# A minibinder for a Thiotrichaceae helix-turn-helix protein

The target was a helix-turn-helix protein from Thiotrichaceae, or possibly one domain of it.

Target sequence: MITLFGKMLRKLRIDKDVVLGEMAQSIGFSSAYLSSVENGKKKITDDLIYKVTEYFSLSNEKIEELKQAALDSPVSVKIDLSNSVDDERALVGAFARKIGDLSEDDKSDFWEILNR

Starting binder: SEEERRRRIIRALRRRIRELDRQEAAIAERNGGETPGEISEEDKEAMNALDRRVNALWKAIEALQ

Predicted complex (target, then binder):
Amino acid sequence: MITLFGKMLRKLRIDKDVVLGEMAQSIGFSSAYLSSVENGKKKITDDLIYKVTEYFSLSNEKIEELKQAALDSPVSVKIDLSNSVDDERALVGAFARKIGDLSEDDKSDFWEILNR
Amino acid sequence: SEEERRRRIIRALRRRIRELDRQEAAIAERNGGETPGEISEEDKEAMNALDRRVNALWKAIEALQ
């Protein structure tokens, strides 16, 4: 499924009348690689972010927006629990095992908690 | 109402986009290389065709909003 980062790249391409393959080739990647990054299957690298900012000649405001979208579109995250209490370790572990099985309603409830 | 008709059309367009995105993702999954030469011309053309359709559908959605 397309990520927030991928949606932003698609919007930028649409605004410039550029297709995925044209962009990918221009910045030195295969169409398949760029598509995989946009769908959260491969990591978003700093090199890719730089090449995107140059390709579209993005303003500083758009560069910050792109970086934020990239932060919100990780393939995986590391949570260092070495200094965490047992309740937190157990909760993070349970969440990691169950995240793929949560319904949309369940995820909405988590967002409510996180945005308090 | 016209607003309800517009919402129904947008939902249908988004559904078609999701289907086309799934097809593009399937092609991408069978092509593991990072560089432009690591995808067949046939698959590159197929992905470009899908992307053109997706972009056209997104433009149609934006025109309705």

All structures and binding effects described here were computed, not measured in a laboratory.

## E34->L

By the model's reckoning, E34->L made a far weaker binder than the starting design, which remained the incumbent. In the binder's loop, E34 had shared a backbone-to-backbone hydrogen bond with target S30 and rested against target Y33. Leucine keeps the same backbone groups, yet the mutant could not be placed reliably on the target. The old contacts did not explain so large a loss.

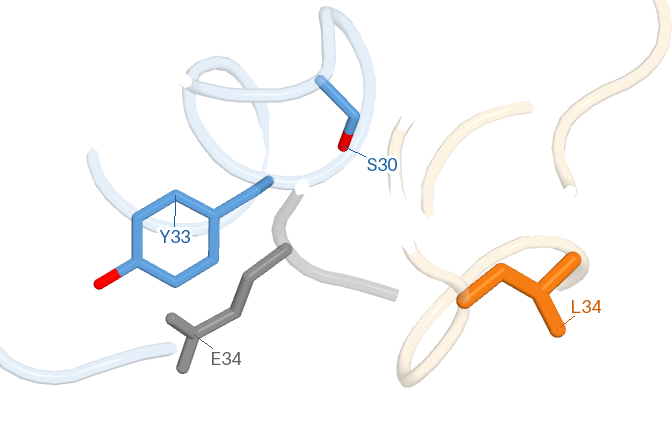
E34->L on the earlier pose near target S30 and Y33, with the old side chain gray, the new one orange and target residues blue. Only one of the repeated predictions is pictured each time, with dashes for its possible hydrogen bonds; only those that persist from model to model count as bonds in the text.

## I17->L + E34->G

I17->L + E34->G was thought to leave the binder less able to bind, and was dropped. Position 17, in helix 1, only grazed target R10 with either side chain. G34 still hydrogen-bonded to target S30 but had nothing to lay against Y33. The neighbouring loop also lost its hydrogen bonds to target K42 and S30 and its contact with G28. Glycine may have loosened the loop, though neither change was tested alone.

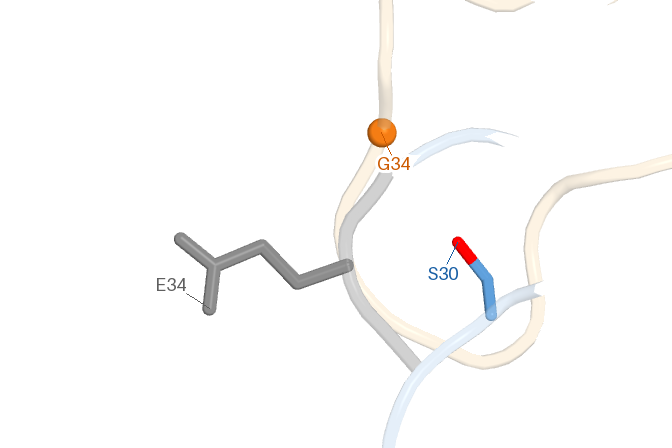
E34->G beside target S30, with the old binder laid onto the new pose.

## A28->M + P36->E

Mutant A28->M + P36->E was predicted to lower affinity sharply and was discarded. A28, in helix 1, had sat against target A32, and loop residue P36 against target G28 and F29. No dependable binding arrangement emerged. Methionine might have crowded a close fit, or glutamate might have removed the stiffness and nonpolar surface that proline supplied.

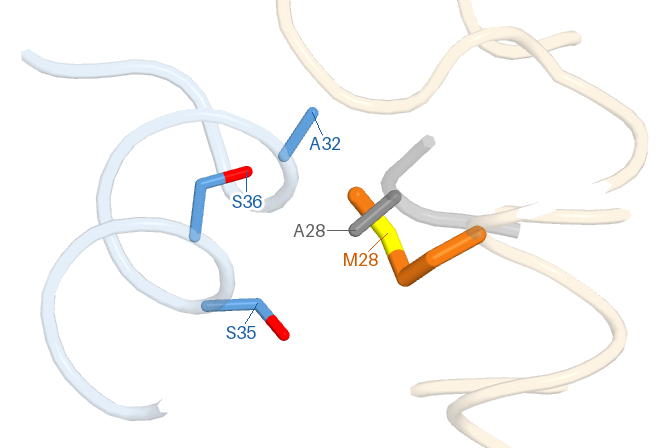
A28->M near target A32, S35 and S36.

## E34->V + E41->R + M47->N + W58->E

Following E34->V + E41->R + M47->N + W58->E, the binder was expected to bind far more weakly, and the incumbent stood. The mutant had no trustworthy placement. Besides altering the loop at 34, it replaced helix 2 residues M47, which had covered target S31 and A32, and W58, which had lain on target I14. Binder E41 had made no lasting contact. This mutant alone could not show which change did the harm.

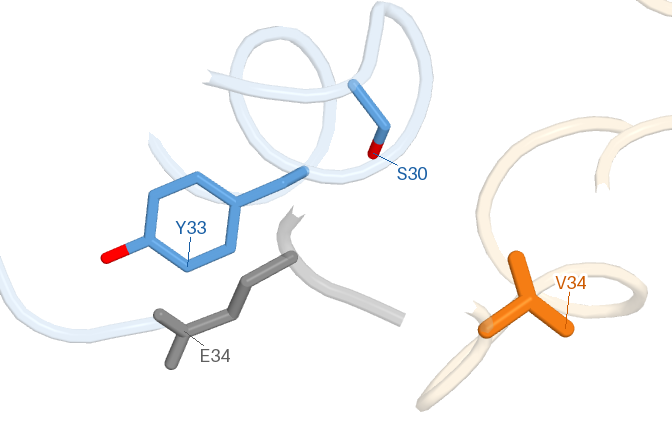
E34->V on the earlier pose near target S30 and Y33.

## N48->K + D51->E

The model judged N48->K + D51->E a far weaker binder than the incumbent, so it was set aside. In helix 2, N48 and D51 had hydrogen-bonded to the backbone of target G21 and L20, respectively, and D51 had also nestled against V19 and L20. The mutant's position on the target was uncertain. Bonds to a backbone demand precise reach, so the longer side chains may have overshot.

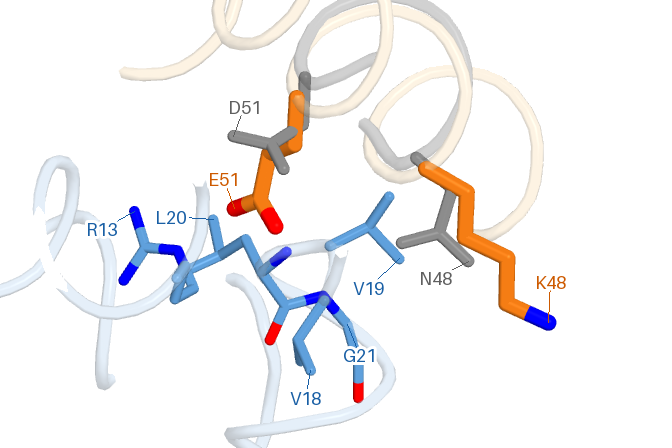
N48->K + D51->E on the earlier pose near target V19, L20 and G21.

## V54->A

V54->A was thought to leave the binder about as able to bind, and the incumbent stayed. V54, in helix 2, had leaned on target R10, which the smaller alanine scarcely reached. That nonpolar contact apparently contributed little.

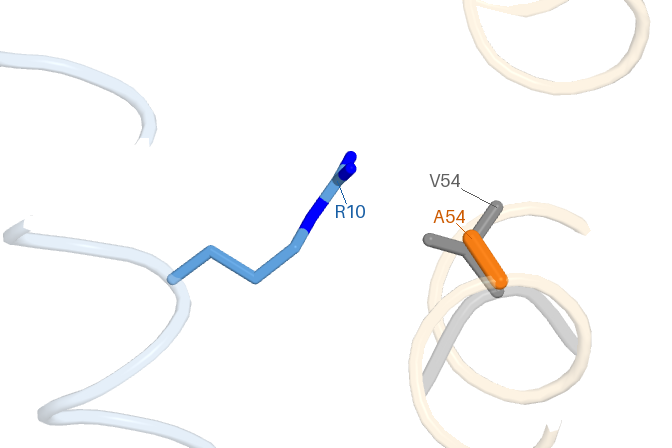
V54->A beside target R10.

## E24->M

Mutant E24->M was predicted to roughly preserve affinity and was not adopted. E24, in helix 1, had hydrogen-bonded to target S35, whereas methionine only brushed S35 and L20. The hydrogen bond therefore seemed dispensable, perhaps because water could serve the serine just as well.

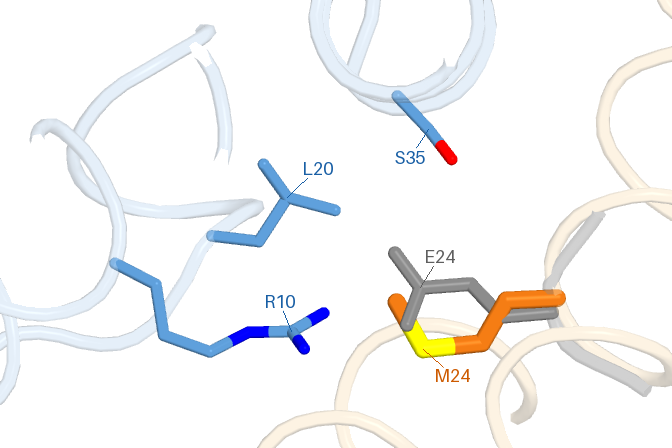
E24->M near target R10, L20 and S35.

## N55->Q

Following N55->Q, the binder was predicted to bind more strongly, and this mutant became the incumbent. Both residues, in helix 2, lay against target I14, but glutamine added a hydrogen bond to the backbone of target V18. Its extra methylene probably gave the amide the necessary reach. Elsewhere, binder M47 gained contact with target L20, and binder E24 settled against target S35 while nearing the like-charged E38. Binder K59 lost its salt bridge to target D17, without cancelling the gain.

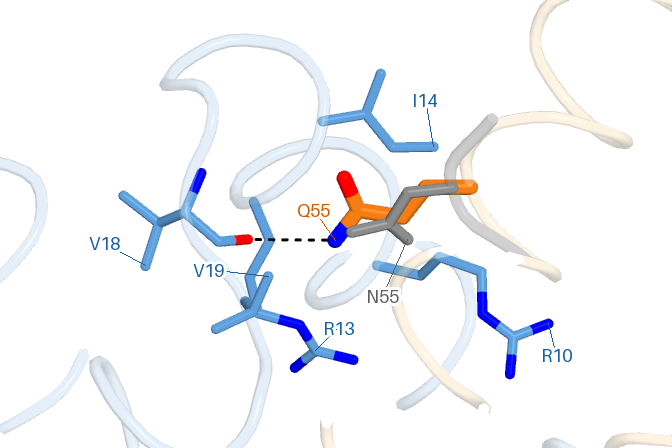
N55->Q near target I14, V18 and V19.

## I17->Q + D21->Y + K44->R + Q55->R

By the model's reckoning, I17->Q + D21->Y + K44->R + Q55->R bound far more weakly than the incumbent, and it was rejected. In helix 1, Y21 touched target I2 and R10 but gave up the salt bridge that D21 had made with R10. Positions 17 and 44 had little contact before or after. R55 kept glutamine's contacts and added a salt bridge to target D17, while binder E24 and M47 lost their close fit to target S35 and A32, respectively. Removing the acid beside R10 was a plausible cause, but was not isolated.

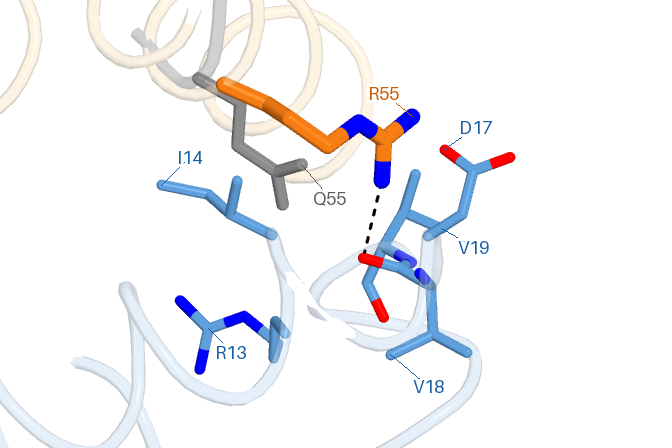
Q55->R near target I14, D17 and V18.

## A28->E

A28->E was thought to leave the binder much less able to bind, and was not kept. In place of alanine's contact with target A32, glutamate pressed against target S35 and S36, hydrogen-bonded to S35 and N39, and formed a salt bridge with K41. The added contacts did not account for the result. A long, charged side chain may have disturbed a close approach that suited alanine, or paid too much to shed its water.

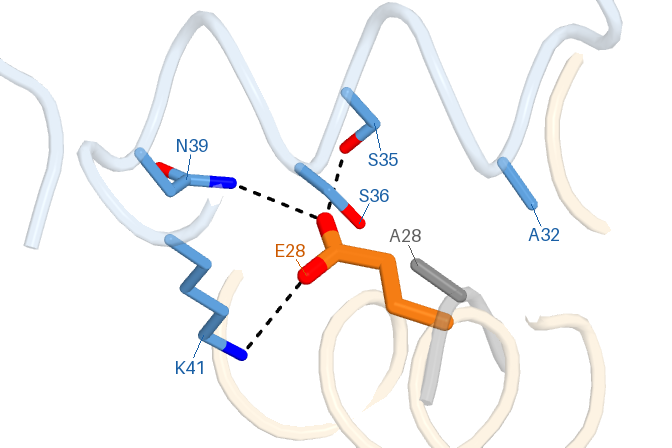
A28->E near target A32, S35, S36, N39 and K41.

## A28->L + E34->D

Mutant A28->L + E34->D was predicted to lower affinity greatly, leaving the incumbent in place. No reliable complex was obtained. Leucine added bulk where alanine had met target A32, and aspartate shortened the side chain that had reached target Y33. The loss matched the other enlargements of position 28, although D34 could have contributed.

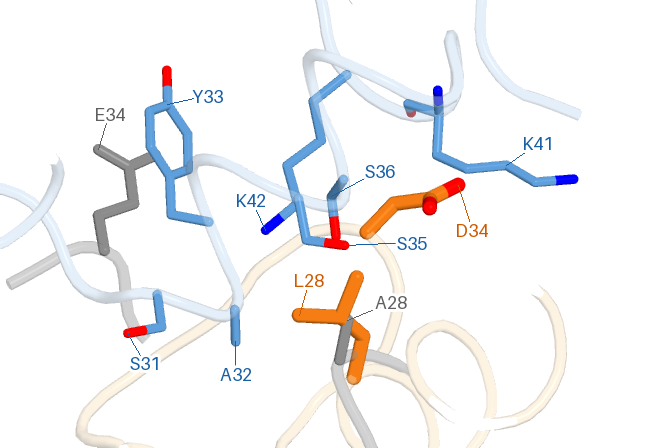
A28->L + E34->D on the earlier pose near target A32, Y33, S35 and S36.

## E38->D + K44->Y

Following E38->D + K44->Y, the binder was expected to bind more strongly, and both changes entered the incumbent. Loop position 38 made no persistent target contact with either acid. In helix 2, K44 had only skimmed target Q25 and S31, whereas Y44 lay against target G21. Glycine leaves the backbone exposed, which can suit a flat ring, though the tyrosine was not tested separately. Binder I39 meanwhile eased away from target S30.

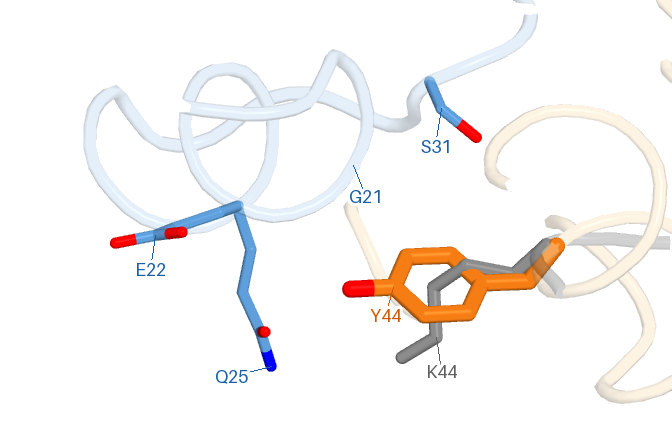
K44->Y near target G21, E22, Q25 and S31.

## E42->A + W58->E

The model rated E42->A + W58->E about as good a binder as the incumbent, which was retained. Binder position 42, in helix 2, had no stable contact either way. E58 kept tryptophan's contact with target I14, and also lay along target R10 and formed a salt bridge with it. The charge pair may simply have offset the loss of the large ring.

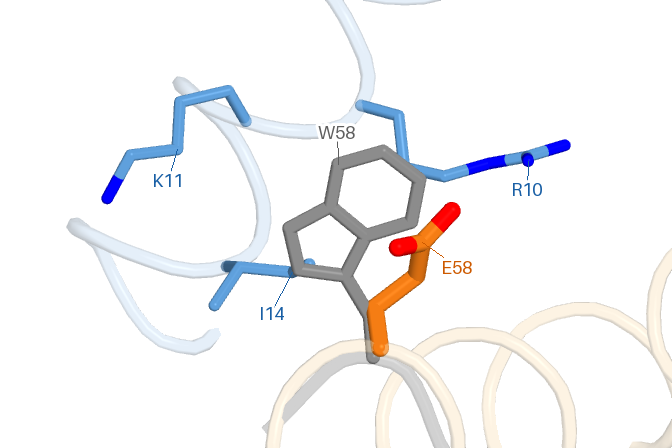
W58->E near target R10, K11 and I14.

## G32->P + E34->V + I39->V + W58->E

G32->P + E34->V + I39->V + W58->E was thought to leave the binder better able to bind, and became the incumbent. In the loop, P32 made a backbone hydrogen bond to target K42, which G32 had by then only grazed. V34 preserved the backbone bond to target S30 and the contact with Y33, and position 39 stayed marginal. E58 again paired with target R10.

Proline and valine might have stiffened the loop in a useful shape, but no single change could be credited. Since V34 and E58 were accommodated here, M47->N or E41->R became likelier causes of the earlier loss with that pair, although the surrounding sequence differed.

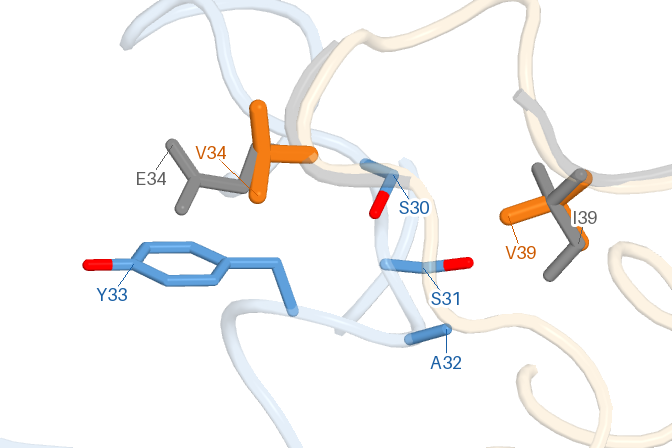
E34->V + I39->V near target S30, S31, A32 and Y33.

## R52->W + K59->F

Mutant R52->W + K59->F was predicted to reduce affinity severely and was dropped. In helix 2, R52 had rested on target V19 and K59 on target I14, and without them the binder could not be positioned with any certainty. Rigid rings may have fitted worse than flexible chains, and both positive charges were lost from an area near target D17.

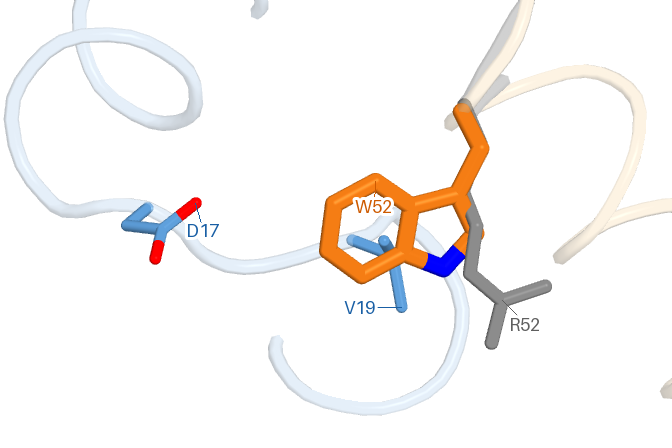
R52->W on the earlier pose near target D17 and V19.

## Y44->N

Following Y44->N, the binder was predicted to bind about as strongly as before, and the incumbent kept its tyrosine. Y44 had by then covered target G21 and Q25 and hydrogen-bonded to Q25. Asparagine exchanged these for a hydrogen bond to target S31, suggesting that the ring was not essential.

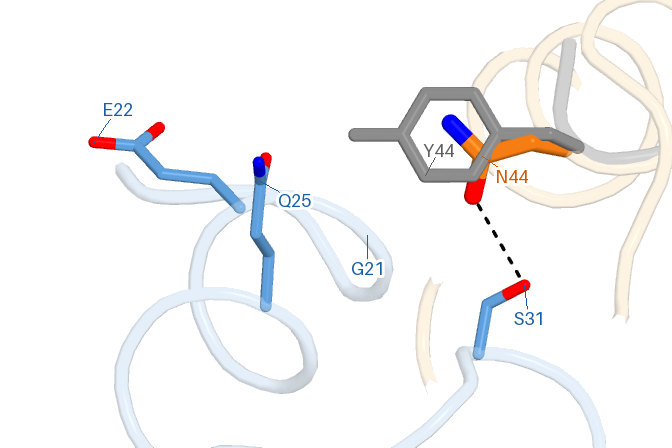
Y44->N near target G21, Q25 and S31.

## The resulting design

The best design carried G32->P + E34->V + E38->D + I39->V + K44->Y + N55->Q + W58->E. It was predicted to bind far better than the starting design, with a confidently modelled interface.

Final binder: SEEERRRRIIRALRRRIRELDRQEAAIAERNPGVTPGDVSEEDYEAMNALDRRVQALEKAIEALQ

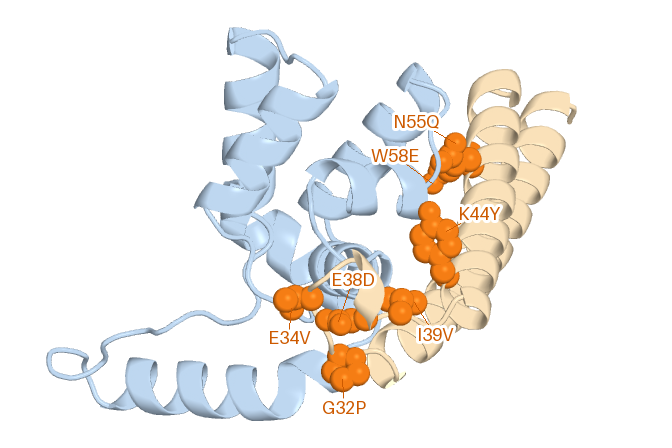
The whole final complex, with the target pale blue, the binder pale orange and the side chains that differ from the start as orange spheres.

## What the predictions favored

Along binder helix 2, the predictions favored polar side chains of the right length to meet the target's backbone: N48 for G21, D51 for L20 and Q55 for V18. Glutamine at 55 was the only gain traced to a single change. Target I14 was covered by the carbon chains of binder Q55, E58 and K59, with no need for an aromatic ring. Binder acids met the target's arginines, D21 and E58 pairing with R10 and D51 with R13, although E58 showed no clear benefit when first introduced.

At the target's S30 to Y33 stretch, the favored design set a small A28 against target A32 and a nonpolar M47 over S31 and A32. Its loop bonded through the backbone to target S30 and K42, with V34 against target Y33 and P36 against G28 and F29. Binder positions 24, 44 and 54 were more forgiving, accepting methionine, asparagine and alanine, respectively.

The clearest things to avoid were glutamate at binder position 28 and leucine at 34, each strongly disfavored alone. Evidence from combined changes also argued against other large residues at 28, glycine at 34, longer side chains at 48 and 51, aromatics at 52 and 59, and replacing D21, P36 or M47. Extra hydrogen bonds and salt bridges did not by themselves ensure better predicted binding.